Scientist: What surface does this 65-residue minibinder cover on its target, a Flavobacterium protein with a late embryogenesis abundant (LEA-2) domain?

The target sequence is: MKTKHIIITGIIVGVAGLAYAGYRRIQKLKAVFSAMNVYPSGLRNVKIGLSHFTFNLDLTIENPTKEDFSIYAGSFASVKRAIAYRNGHFLGMATLAINMVHIPALNTLELKNIPFEVSPENVLKNVITIEGFSLEQLTFVVVVEILGKEYYIES

The starting binder is: QNDEYIKFSKEKFMEAARAFIRRAQELKREIEESGGGGMSLEEKLRRLVEIYAEFVEDLRRRAQQ

Predicted complex (target, then binder):
Amino acid sequence: MKTKHIIITGIIVGVAGLAYAGYRRIQKLKAVFSAMNVYPSGLRNVKIGLSHFTFNLDLTIENPTKEDFSIYAGSFASVKRAIAYRNGHFLGMATLAINMVHIPALNTLELKNIPFEVSPENVLKNVITIEGFSLEQLTFVVVVEILGKEYYIES
Amino acid sequence: QNDEYIKFSKEKFMEAARAFIRRAQELKREIEESGGGGMSLEEKLRRLVEIYAEFVEDLRRRAQQ
Repeated sequence: MKTKHIIITGIIVGVAGLAYAGYRRIQKLKAVFSAMNVYPSGLRNVKIGLSHFTFNLDLTIENPTKEDFSIYAGSFASVKRAIAYRNGHFLGMATLAINMVHIPALNTLELKNIPFEVSPENVLKNVITIEGFSLEQLTFVVVVEILGKEYYIES
Repeated sequence: QNDEYIKFSKEKFMEAARAFIRRAQELKREIEESGGGGMSLEEKLRRLVEIYAEFVEDLRRRAQQ
């Protein structure tokens, strides 16, 4: 094998090895991620009006697994947003830009002071007046992007 | 009340959320009984705002327990 072919082959094997390690990391992250829970745990700066209901929300994320969940700078992962739904209908969201998260095994992390806005008119038109309104369909979702793909943590 | 911080457990949040849902269902029934001409949009929004305010107050009370 000529020197160019040995060098090119070594680069291809090295890239394949990095791709496989990335695949294994993604599979582990998906497993831990799918087991996590999220719920509201704090509220502040509440403003209630006819056109806007705004507040700052604290969300607690629980990691019930024996594996750490970590997103850090340069990991190609970030927390993008938190979304409130009712019965599959959008209620409101907060845009996040968090590229560093560490949730230890068997532990929790609190995301604090997340600004939310909910439109009372949208709630009235699309949620409360819709047949089948029920409590079990009120959910909070934290959206995490990993290597360009979005994943969801649900309450 | 703009600087108030209300900290609560998952259980306390869910208790307050259940109360909110009951009041929202009452409003839904009132809207249905009025037949689309009995409540103005502004009146519906005022009632919804009251329900949100009671939800926040319920959270505050339960957080103190």

Colleague: It covers a strand edge and a largely hydrophobic patch beside it. The binder's short strand pairs with target S41 and L43, while its two helices lie against target residues including P40, I48, L124 and F133. All structures and effects on binding here are computed, and none has been tested experimentally. Each trial is compared with the best design so far, the reference.

Scientist: How does the first trial, I6P/F13Y/L48V, fare?

Colleague: It ranks lower. Proline lacks an amide hydrogen, and binder position 6 loses its backbone hydrogen bond to target L43. In the first helix, Y13 keeps target P40 but loses F140; in the second, V48 retains leucine's partners and adds target F53. Disrupted strand pairing is a plausible cause, though the mutations aren't separated.

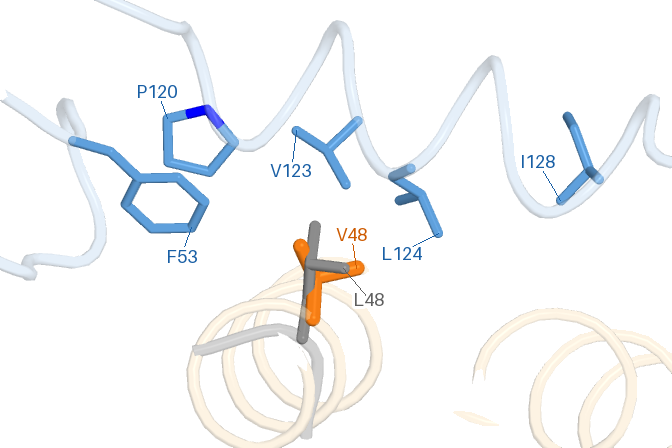
Binder L48V is shown with target F53, P120, V123 and L124, the old side chain in gray, the new in orange and target residues in blue. The close-ups each come from a single predicted structure, whose polar contacts are dashed; the text counts only contacts that most of the models share.

Scientist: What about K7E/L45M?

Colleague: That also ranks lower. The binder strand's K7 forms a salt bridge with target E110, which a like-charged glutamate cannot keep. In the second helix, M45 trades target E121 for L50. Either change could contribute.

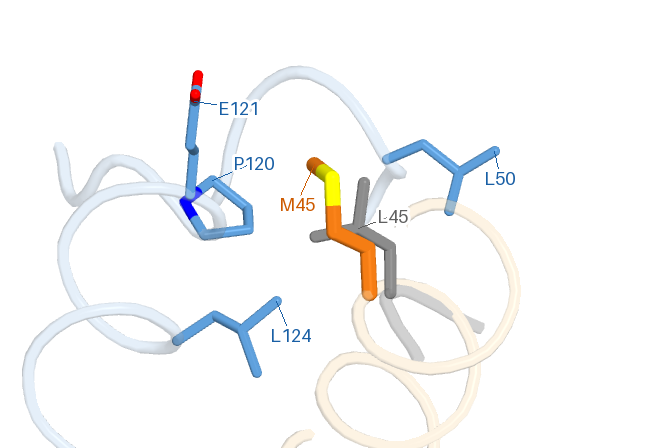
Binder L45M is shown with target L50, P120, E121 and L124.

Scientist: And F8M/I21L?

Colleague: The pair ranks below the reference. M8 preserves the backbone bond to target S41 but misses P40, which the ring reaches. In the first helix, L21 exchanges target F133 for R86, and binder K7 also loses its salt bridge. Both replacements are hydrophobic, suggesting that shape matters too.

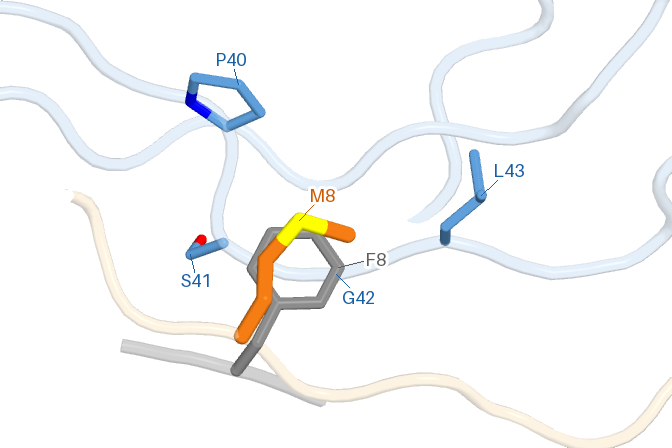
Binder F8M is shown with target P40, S41, G42 and L43.

Scientist: What does A24F do?

Colleague: The ranking hardly moves. This first-helix alanine has no stable contact, whereas phenylalanine meets target V123, V127, I128 and F133. The contacts don't explain why that brings no gain.

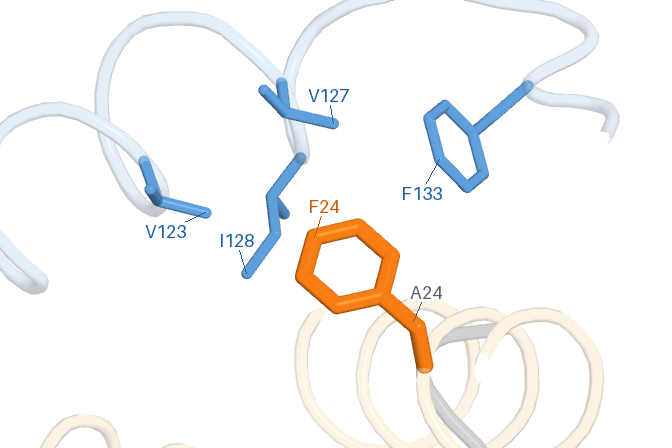
Binder A24F is shown with target V123, V127, I128 and F133.

Scientist: How about D3A/K7M/L45M?

Colleague: This trial ranks lower. Binder loop position 3 loses a faint contact with target N45, and uncharged M7 cannot form the bridge to target E110. M45 keeps leucine's partners, so the missing bridge seems the likelier cause.

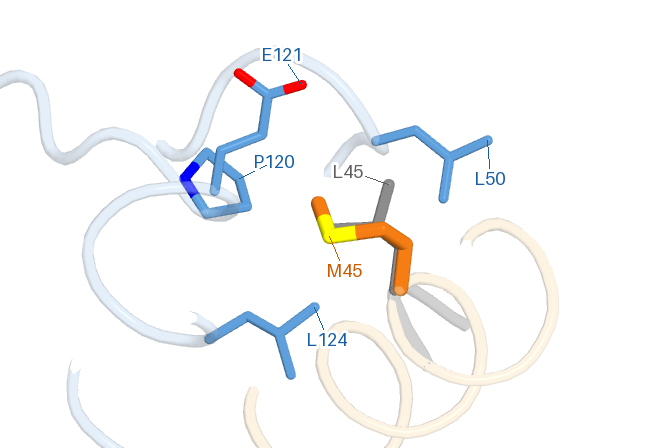
Binder L45M is shown beside target L50, P120, E121 and L124.

Scientist: What happens with K28R?

Colleague: It ranks higher and becomes the reference. From the first helix, lysine touches only target I128; arginine also reaches T129 and E131. Its broad, positive end may suit that acidic neighbor. Elsewhere, binder N2 gains a backbone hydrogen bond to target V46.

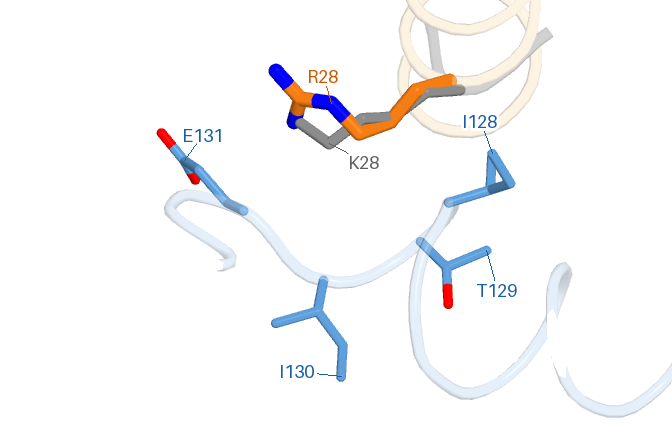
Binder K28R is shown with target I128, T129, I130 and E131.

Scientist: And Q25Y/V49A/Y52A?

Colleague: Together they rank higher, and all are carried forward. Y25 rests against target F133, where glutamine has no lasting contact. In the second helix, A49 gives up target L50 and only grazes I48 and F53, while A52 still meets both of those without a ring. Binder A24 and R28 gain target V127, though R28 leaves E131. The new aromatic contact may help, or the smaller residues may let the helices settle differently; no mutation can be credited alone.

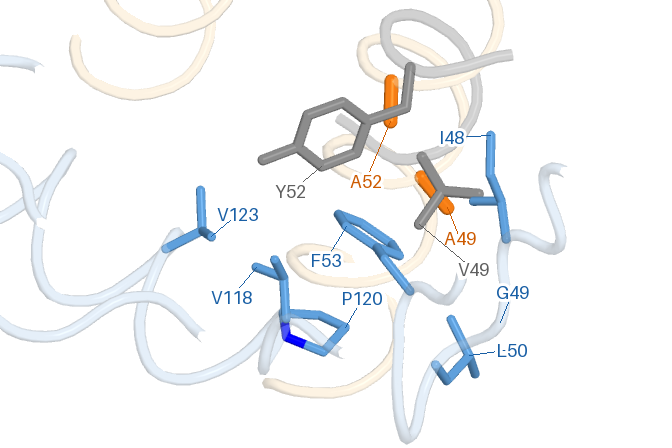
Binder Y52A and V49A are shown with target residues including I48, L50, F53 and P120.

Scientist: What about going back with R28K?

Colleague: It ranks about level, so R28 stays. Both side chains touch target V127 and I128 and hydrogen-bond to the I130 backbone. Arginine's earlier advantage apparently depends on the surrounding design.

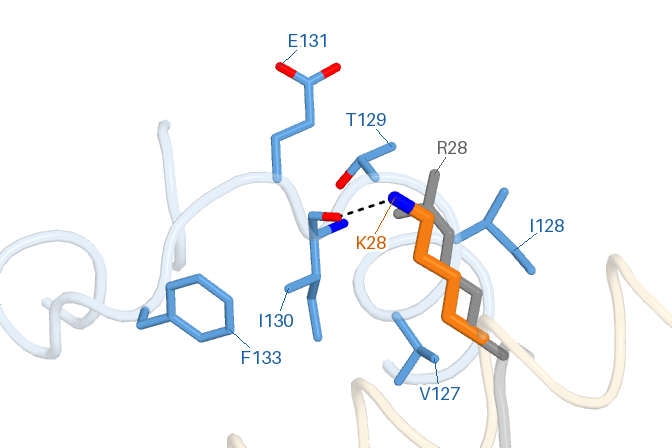
Binder R28K is shown with target residues including V127, I128 and I130.

Scientist: Where does K7Q/K10W/F13I rank?

Colleague: Lower than the reference. Q7 loses the bridge to target E110. In the first helix, W10 adds target P40 to Y39, but the smaller I13 loses target L138 and F140. Binder I21 and Y25 also leave target F133. Every replacement of K7 so far accompanies a lower rank, though always alongside other mutations.

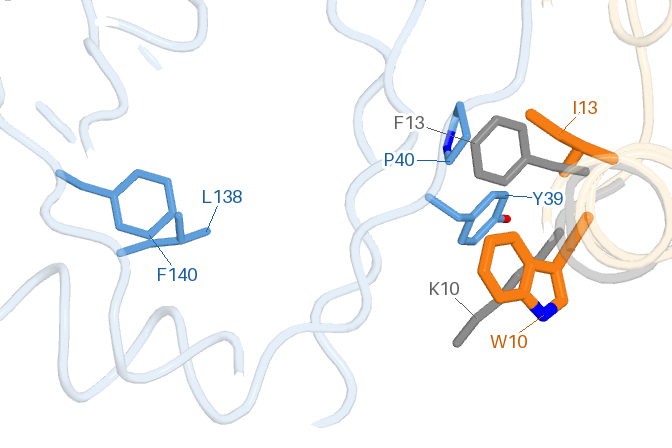
Binder F13I and K10W are shown with target Y39, P40, L138 and F140.

Scientist: What does A53V change?

Colleague: The rank is much the same, and alanine stays. Valine firms up a marginal contact between the second helix and target I48, perhaps adding little because binder A52 already touches it.

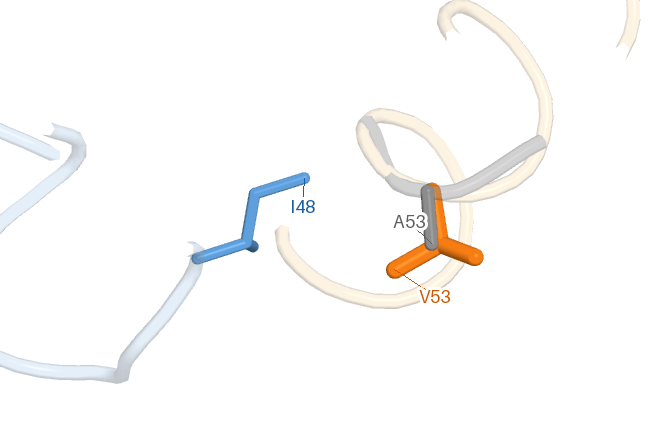
Binder A53V is shown with target I48.

Scientist: And E4Q?

Colleague: It roughly ties and isn't kept. Either loop residue only brushes target L43 and R44, so the charge appears unimportant.

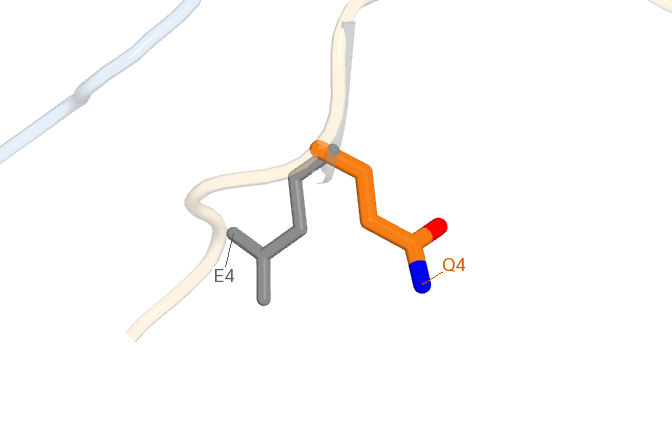
Binder E4Q is shown with no target residue near enough to draw.

Scientist: How does I6D fare?

Colleague: It ranks far lower. Aspartate keeps the backbone bond to target L43 but loses isoleucine's hydrophobic contact with it. Placing a charge beside that leucine probably carries a cost in shedding water. Contacts shift farther away too, with binder A24 and R28 leaving target V127.

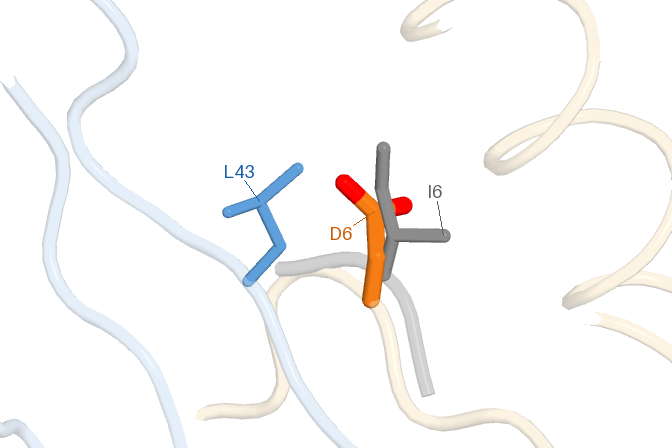
Binder I6D is shown with target L43.

Scientist: What about A24Q/L41R?

Colleague: This pair ranks higher, making a new reference. Q24 keeps alanine's contact with target V127, adds F133 and hydrogen-bonds to R86. In the second helix, L41 only skims target E121 and L124, whereas R41 forms a salt bridge with E121. Since phenylalanine at 24 brought no gain in an earlier design, polar pairing may matter more than bulk, but either mutation could be responsible.

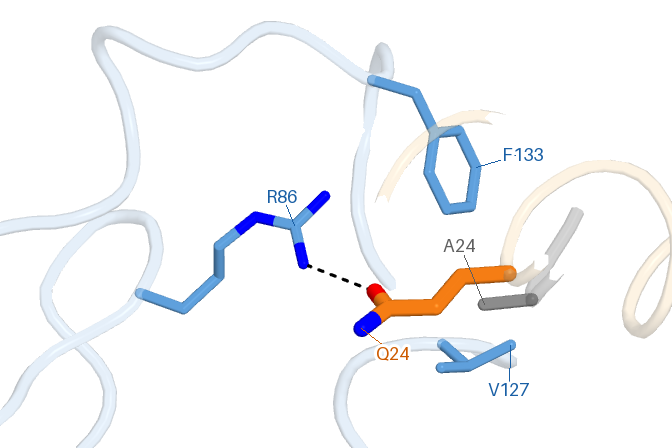
Binder A24Q is shown with target R86, V127 and F133.

Scientist: What comes of N2F?

Colleague: The rank is essentially unchanged. In this reference, loop residue N2 has no settled contact, while F2 lies against target V46 and I48 and makes backbone bonds to N45 and V46. Why these bring no gain is unclear.

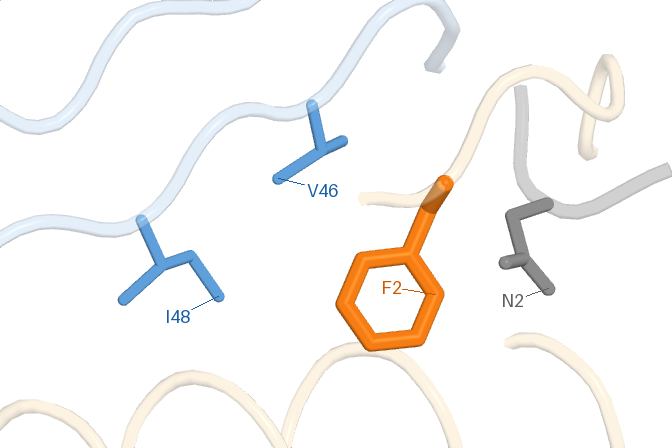
Binder N2F is shown with target V46 and I48.

Scientist: And N2F/E4Q/E50S?

Colleague: Again it ranks about even. F2 makes the same new contacts, Q4 stays at the fringe of target L43 and R44, and second-helix position 50 has no regular target partner as glutamate or serine.

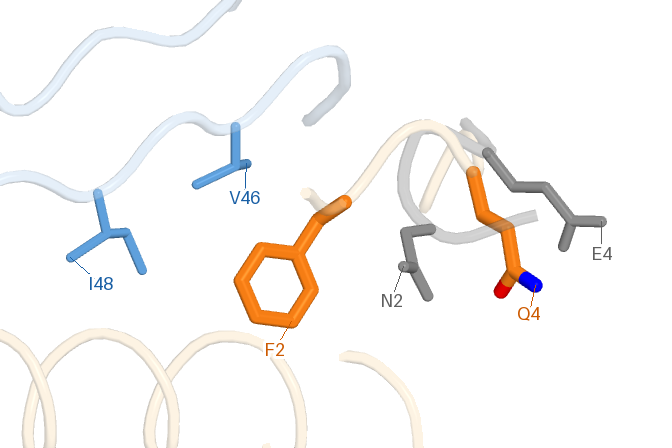
Binder N2F and E4Q are shown with target V46 and I48.

Scientist: How about N2F/R60Q?

Colleague: That ranks alongside the reference, which stays. F2 again engages target N45, V46 and I48, while neither arginine nor glutamine at second-helix position 60 holds a target contact.

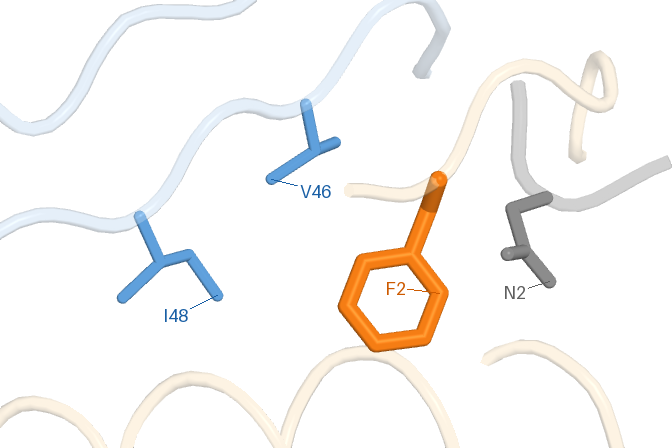
Binder N2F is shown beside target V46 and I48.

Scientist: Which design is best overall?

Colleague: The one carrying A24Q/Q25Y/K28R/L41R/V49A/Y52A. It ranks far higher than the start, and its interface is predicted with confidence.

Its sequence is: QNDEYIKFSKEKFMEAARAFIRRQYELRREIEESGGGGMSREEKLRRLAEIAAEFVEDLRRRAQQ

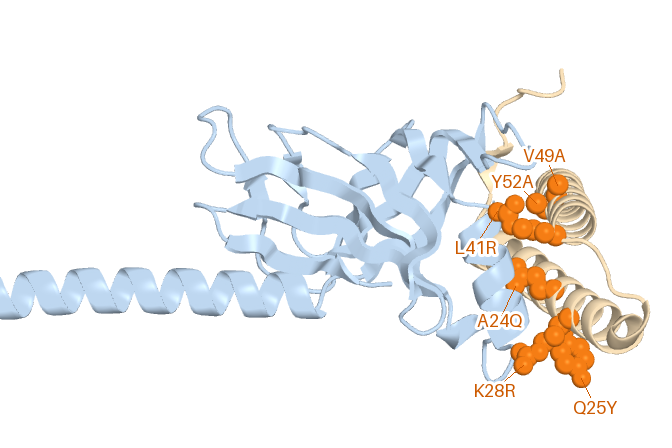
The whole final complex shows the target in pale blue, the binder in pale orange and side chains differing from the start as orange spheres.

Scientist: So what does this target want from a binder?

Colleague: The predictions favor a strand paired with target S41 and L43, with hydrophobic I6, positive K7 facing target E110, and aromatic F8 followed by helix residue F13 around target P40. Along the first helix, they favor I21 and Y25 against target F133, a hydrogen-bonding Q24 toward target R86, and arginine or lysine at 28 for the target's I130 backbone. On the second, they favor R41 opposite target E121, leucines at 45 and 48 over target P120 and L124, and small residues at 49 and 52. Many of these preferences rest on combined mutations.

The clearest thing to avoid is aspartate at binder position 6. Proline there, replacing K7, and altering F8 or F13 also appear in lower-ranking designs. Extra hydrophobic contact at binder positions 2, 24 or 53 does not by itself improve predicted binding.